The target was a Knr4/Smi1-like domain-containing protein from Cytophagales, and the sequence used may represent a single domain of it.

Target sequence: MNWISRIEKLPRSASVTYRCNPPVVDEELAFLAAALEVRLPEELRQLYLLTDGLAEELQGIGTTGYLVLPAQVLLHENQRLRQTACYCVHDLLLVAPAYTGDYYGYLIADDGSVSTDIYIWSCTDNTRVRVAASLAEFLVSWVSSELTA

Its binding site spanned several strands, neighboring loops and a helix near the C terminus. The binder was a helical miniprotein of 93 residues.

Starting design: MSKLELILEKFVKDVIGYLKGKRKGLYNEEKQKRARENIFNMFMNYLNNQEEFKDDEEIKELAKRVKDLMAKVDKDDNLTPEEIKEKFRKILQ

Predicted complex (target, then binder):
């Protein structure tokens, strides 16, 4: 996976840019994976080794959200949801919020492995709908509402 | 681009993203309402944080027209992203 090239190729508009952060260190990723009892998908691991999440920014205004949460925020949100959601969600690794209050993320198989598919999870009825075949496709689809389809 | 144009462009991008999810059947009525409210509230927050727009009655009227147009766009399943962008661009004229 070449995340630098993929991030550079993300569709842009005049008003919205995408910001990288300093990379996450290996020790932090190992702690996160252990805490969530998951093998991090390789594409997500490689992204974090390049950048601590991916921020959306509105020029001259500021940060408007995250397409992929910073690692510490991801850890805390997944732990929070595992403790507070009406459903057992230990089979989810959630990476970004949706406008509706739902989350996008991966399904974790019984053996702790994770396929590359991205789902939207509904916290109100526990539905899981596949929305992309990979994190990279998810990012392109998320940002491309006006540029691709 | 002016600050107003940038804020509106971001809002339109968010509306288009919401509509794509809605058209794929991802949202019940409650989630649709929450998404529209969140997108508009973000738009208003960006406007209200700009000193030059504070207490500006023309900006308040513009925001009302933006909200009304979002409701109309939400009801029309045949609009393309390009048509949606053009409709919102005309609000600034």
């Amino acid at each position: 996976m070449n995340w630098i090239s993929r991030i550079e190729k993300l569709p842009r508009s005049a008003s919205v840019t995408y910001r990288c952060n300093p990379p996450v260190v290996d020790e932090e990723l190992a702690f996160l994976a252990a805490a969530l009892e998951v093998r991090l998908p390789e594409e997500l691991r490689q992204l974090y080794l390049l950048t601590d999440g991916l921020a959306e920014e509105l020029q001259g205004i500021g940060t408007t959200g995250y397409l992929v949460l910073p690692a510490q925020v991801l850890l805390h949100e997944n732990q929070r949801l595992r403790q507070t959601a009406c459903y057992c969600v230990h089979d989810l690794l959630l990476v970004a919020p949706a406008y509706t209050g739902d989350y996008y993320g991966y399904l974790i198989a019984d053996d702790g492995s994770v396929s590359t598919d991205i789902y939207i999870w509904s916290c109100t009825d526990n539905t899981r709908v596949r929305v992309a075949a990979s994190l990279a496709e998810f990012l392109v689809s998320w940002v491309s509402s006006e540029l691709t389809a | 681009m002016s600050k107003l144009e940038l804020i509106l462009e971001k809002f339109v991008k968010d509306v288009i993203g919401y509509l794509k999810g809605k058209r794929k059947g991802l949202y019940n009525e409650e989630k649709q309402k929450r998404a529209r409210e969140n997108i508009f509230n973000m738009f208003m927050n960006y406007l209200n944080n700009q000193e030059e727009f504070k207490d500006d009655e023309e900006i308040k009227e513009l925001a009302k027209r933006v909200k009304d147009l979002m409701a109309k766009v939400d009801k029309d399943d045949n609009l393309t992203p390009e048509e949606i962008k053009e409709k919102f661009r005309k609000i600034l004229q």

All structures and outcomes described here were computed, and no binding was measured. Each variant was made from and compared with the working design, the best one so far, which at first was the starting design.

Glutamate in place of Arg34, in the binder's second helix, left predicted binding about the same. The arginine had rested against target Thr100, whereas glutamate only grazed Tyr99 and Thr100. Several contacts shifted elsewhere, and the tolerated charge reversal suggested that a positive charge was not essential here.

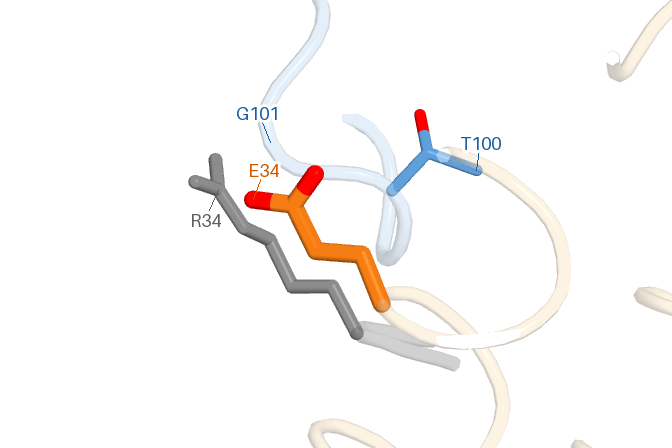
Glutamate in place of binder Arg34, near target Thr100 and Gly101, with the old side chain gray, the new one orange and target residues blue. These views use one predicted model apiece and draw its polar contacts as dashes; the text counts only contacts that most of the models share.

Leucine in place of Lys10, in the first helix, gave a far poorer predicted binder. The lysine had formed a salt bridge with target Glu56 while lying against Leu58 and Thr64. Leucine cannot form that bridge, which may have mattered in this background, but the variant could not be placed reliably on the target.

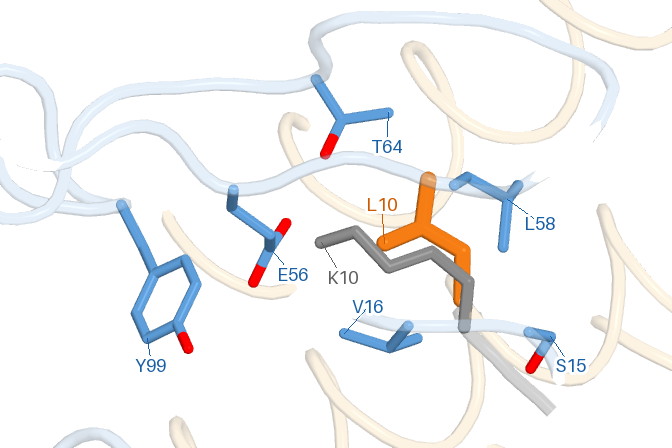
Leucine in place of binder Lys10, with target Val16, Glu56, Leu58 and Thr64 among the residues shown.

With glutamate in place of Asn38, in the second helix, predicted affinity hardly moved. Asparagine had hydrogen-bonded to the backbone of target Tyr99, which glutamate scarcely reached. That bond therefore appeared dispensable.

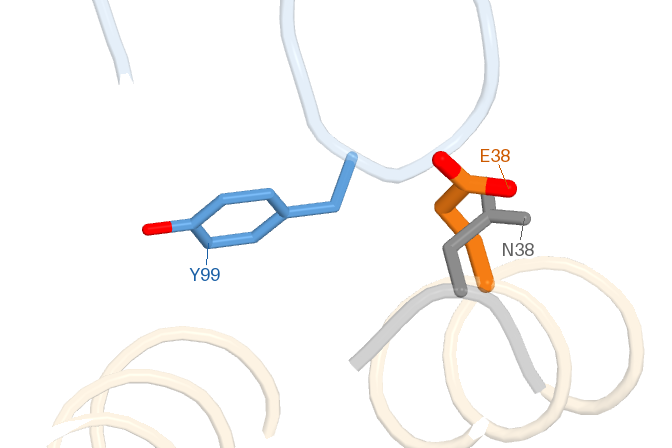
Glutamate in place of binder Asn38, beside target Tyr99.

Alanine in place of Lys85, in the fourth helix, was computed to be neutral. Neither side chain kept a steady contact with the target.

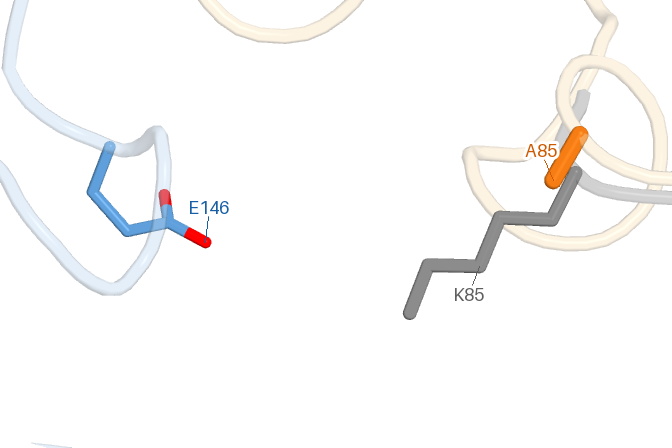
Alanine in place of binder Lys85, shown with target Glu146.

When the second helix carried lysine in place of Ile39, the modelled interface deteriorated. Both residues lay against target Tyr99, and binder Tyr27 gained a contact with target Thr148. The likely cost was bringing a charged group into a nonpolar contact with the aromatic ring.

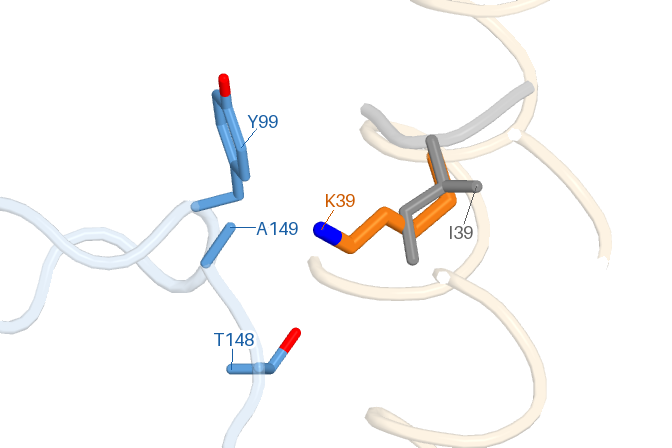
Lysine in place of binder Ile39, near target Tyr99, Thr148 and Ala149.

A variant with valine in place of Ala35, also in the second helix, scored level with the working design. The contact at this position moved from target Tyr99 to Thr100, while binder Arg34 lost its own contact with Thr100. The extra bulk seemed merely to redistribute the packing.

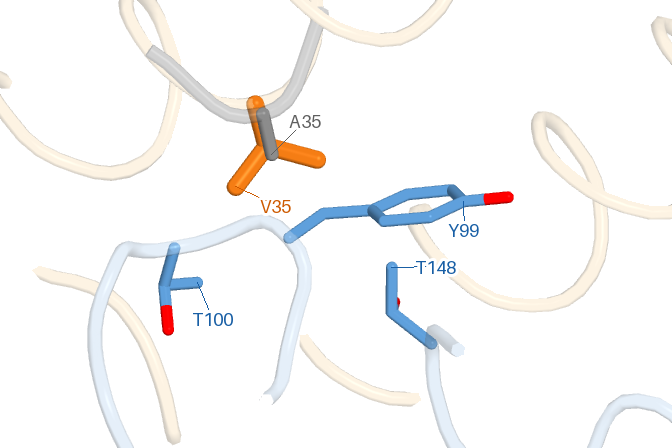
Valine in place of binder Ala35, near target Tyr99, Thr100 and Thr148.

Glutamate in place of Tyr27, in a loop, together with arginine in place of Lys31, in the second helix, decreased predicted affinity. Position 27 lost its packing against target Thr100. Arginine kept the salt bridge to target Asp102 but only leaned on Ser122, where lysine had made a hydrogen bond, and binder Tyr46 lost touch with target Ile61. Either substitution could have been responsible.

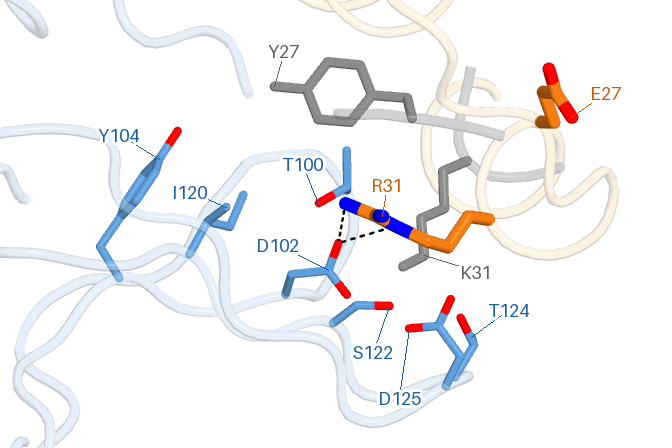
Glutamate in place of binder Tyr27 and arginine in place of Lys31, with target residues including Thr100, Asp102 and Ser122.

Alanine in place of Ile16, in the first helix, made little difference to predicted binding. Neither residue engaged the target consistently, so the truncation removed no steady contact.

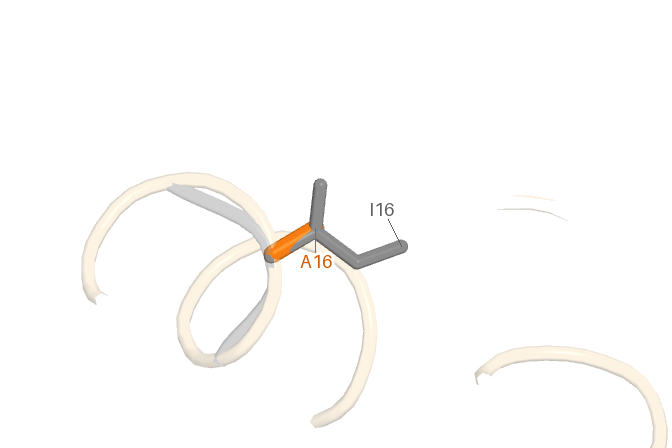
Alanine in place of binder Ile16, with the old binder overlaid on the new pose and no target residue near enough to draw.

Leucine in place of Ile39 gave a comparable predicted binder and preserved the packing against target Tyr99. Taken with the lysine variant, this suggested that nonpolar character mattered more here than the exact branching.

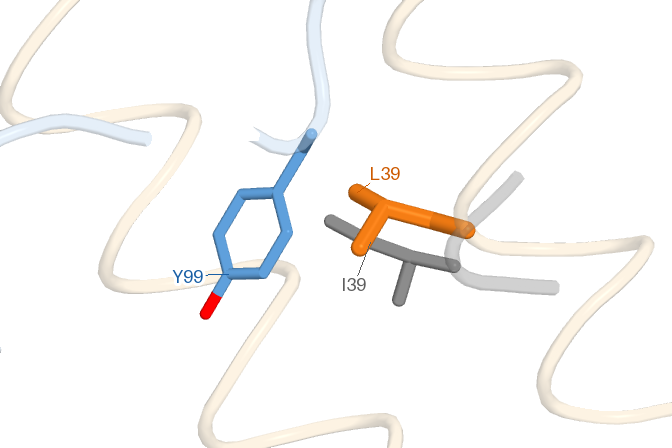
Leucine in place of binder Ile39, beside target Tyr99.

Phenylalanine in place of Asp14, in the first helix, combined with glutamate in place of Tyr46, in the second, was computed to be highly unfavorable. Aspartate had touched and hydrogen-bonded to target Tyr99, and tyrosine had covered target Ile61 and Thr64. No dependable pose emerged. Losing the hydrogen bond and setting a charge against Ile61 were both plausible causes, but could not be separated.

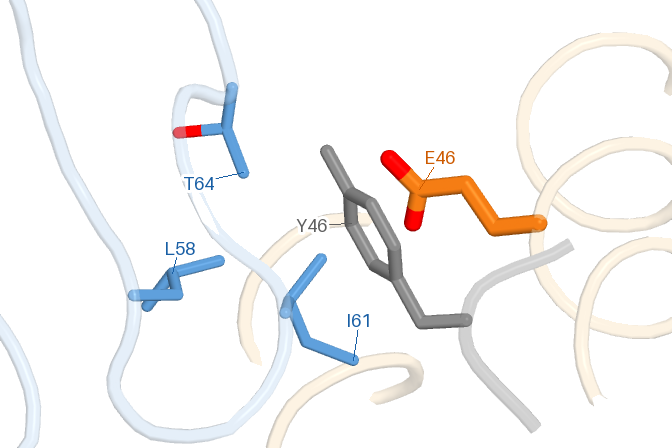
Glutamate in place of binder Tyr46, near target Leu58, Ile61 and Thr64.

With arginine in place of Lys10, the variant scored below the working design. The salt bridge to target Glu56 survived, but the packing against Leu58 and Thr64 did not, and a new contact between binder Lys3 and target Gly60 failed to compensate. Charge alone was apparently insufficient at this position.

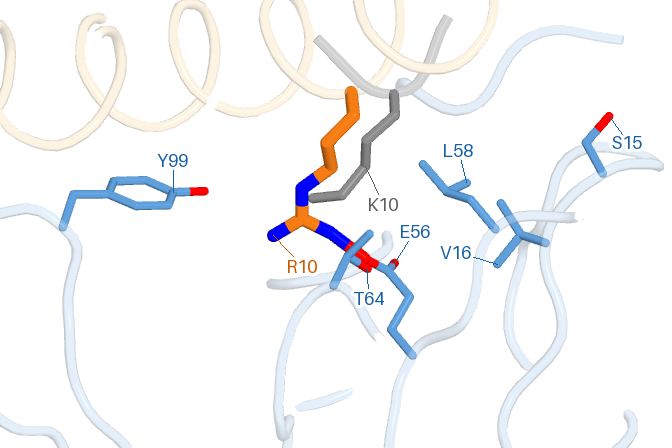
Arginine in place of binder Lys10, with target residues including Glu56, Leu58 and Thr64.

With alanine in place of Leu6, in the first helix, predicted affinity increased. Leucine had rested on target Ser15, whereas alanine met Leu58. Binder Glu9 gained a hydrogen bond to target Ser13, Lys10 added packing against target Glu56, and Gln50 reached target Ile61. The smaller side chain may have let the helix settle closer. This variant became the working design.

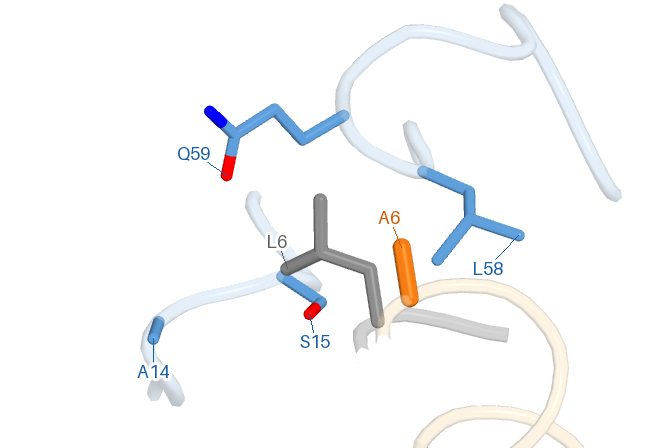
Alanine in place of binder Leu6, near target Ala14, Ser15, Leu58 and Gln59.

Alanine in place of Glu9 and phenylalanine in place of Lys24, both in the first helix, together produced no clear change in predicted binding. Position 9 gave up its hydrogen bonds to target Ser13 and Ser15. Phenylalanine packed against target Trp142, where lysine had made no steady contact. Binder Lys20 also met Trp142, while Met1 and Ile16 reached target Gln59 and Leu147, respectively. Gains may have offset losses, and neither substitution was kept.

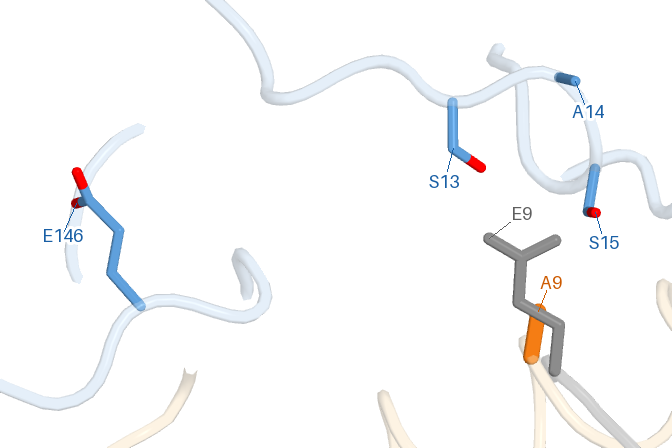
Alanine in place of binder Glu9, with target Ser13, Ala14, Ser15 and Glu146.

Alanine in place of Pro81, in the fourth helix, gave a better predicted binder. Proline had made no lasting target contact, and alanine only brushed Ser145 and Leu147, too little to explain the result. In the first helix, however, binder Leu19 now packed against target Leu147, and Lys20 hydrogen-bonded to the backbone of target Trp142 and Ser144. The effect was probably indirect, perhaps through altered helix geometry. The substitution joined Ala6 in the working design.

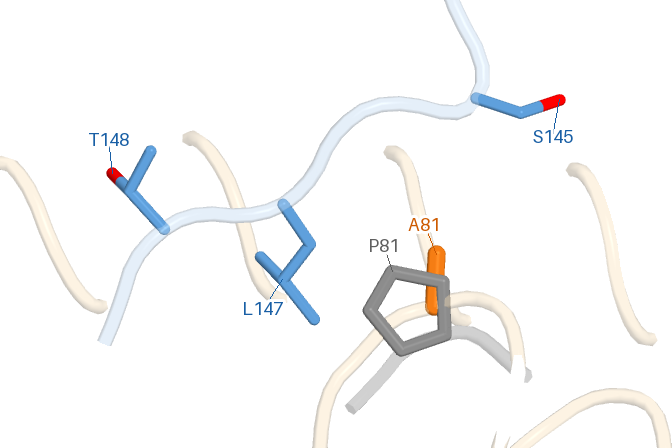
Alanine in place of binder Pro81, near target Ser145, Leu147 and Thr148.

With leucine in place of Lys10 and glutamine in place of Asp14, the modelled interface improved. Leucine gave up the salt bridge to target Glu56 and nestled against Val16, Leu58 and Thr64, a largely nonpolar patch suited to it. Glutamine lay against target Tyr99, as aspartate had. Binder Lys13 lost its own bridge to Glu56 and met target Val143, while Lys31 and Arg34 reached target Thr127 and Thr124, respectively. Binder Lys20 lost its bond to target Trp142, and Tyr27 left target Thr100.

Leucine alone had fared far worse in the starting design, so its effect apparently depended on Gln14, the earlier alanines, or both. Neither substitution could be credited individually, and both were carried forward.

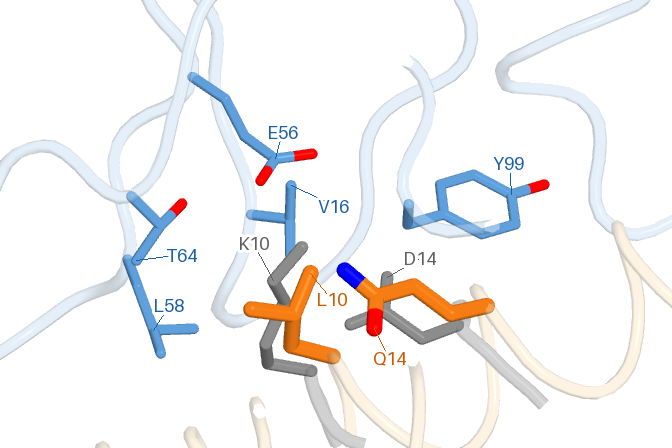
Leucine in place of binder Lys10 and glutamine in place of Asp14, with target Val16, Glu56, Leu58, Thr64 and Tyr99.

A variant with glutamine in place of Ala6 scored far below the working design. Glutamine left target Leu58 for Ser15 and Gln59, hydrogen-bonding to the latter's backbone. Although binder Lys13 regained its bridge to target Glu56, Glu9 lost its bonds to the backbone of target Ala14 and Ser15, and Leu10 lost target Val16. As with the original leucine, a larger side chain probably kept the helix from seating well.

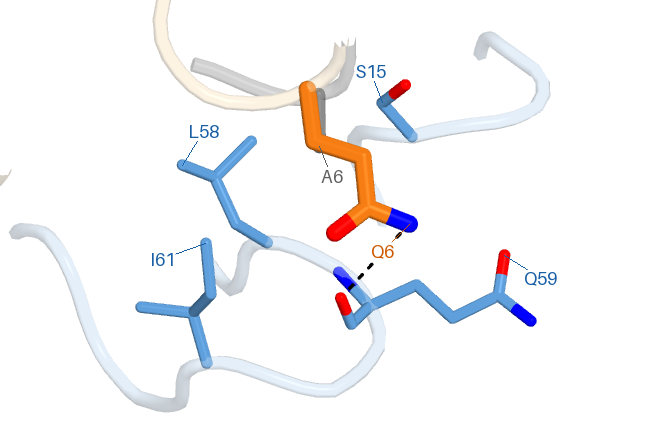
Glutamine in place of binder Ala6, near target Ser15, Leu58, Gln59 and Ile61.

The best design overall thus carried Ala6, Leu10, Gln14 and Ala81. It was a far better predicted binder than the starting design, and its interface was modelled with confidence.

Final design: MSKLEAILELFVKQVIGYLKGKRKGLYNEEKQKRARENIFNMFMNYLNNQEEFKDDEEIKELAKRVKDLMAKVDKDDNLTAEEIKEKFRKILQ

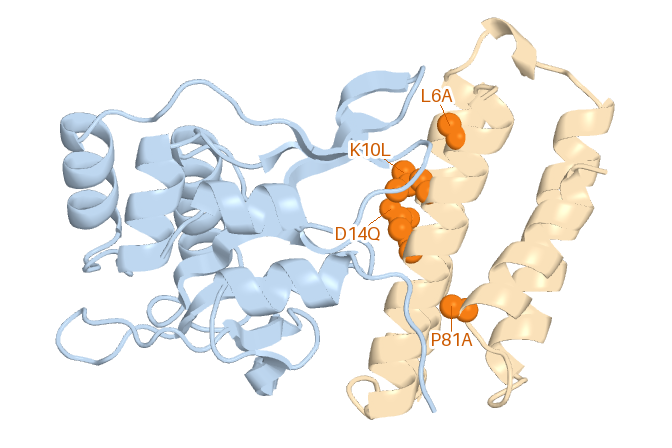
The whole final complex, with the target pale blue, the binder pale orange and side chains that differ from the start as orange spheres.

For this target, the predictions favored a closely seated first helix, with a small residue at binder position 6 facing target Leu58 and a side chain at position 10 that packed against Leu58 and Thr64. Leucine served there in the company of Ala6, Gln14 and Ala81. In the second helix, they favored isoleucine or leucine at position 39 against target Tyr99, and in the fourth, alanine over proline at position 81. The final model also drew on binder Glu9 bonding to the target's Ser13–Ser15 loop, Leu19 and Lys20 meeting its C-terminal segment, Lys31 pairing with its Asp125, and Tyr46 resting on its Thr64, although none of these was tested alone. Binder positions 16, 34, 35, 38 and 85 tolerated the substitutions tried in the starting design.

The predictions argued against larger residues at position 6, arginine at 10, leucine at 10 without its supporting changes, and lysine at 39. They also disfavored two pairs, Glu27 with Arg31 and Phe14 with Glu46. On the whole, they favored a close fit to the target's nonpolar patches over keeping every salt bridge.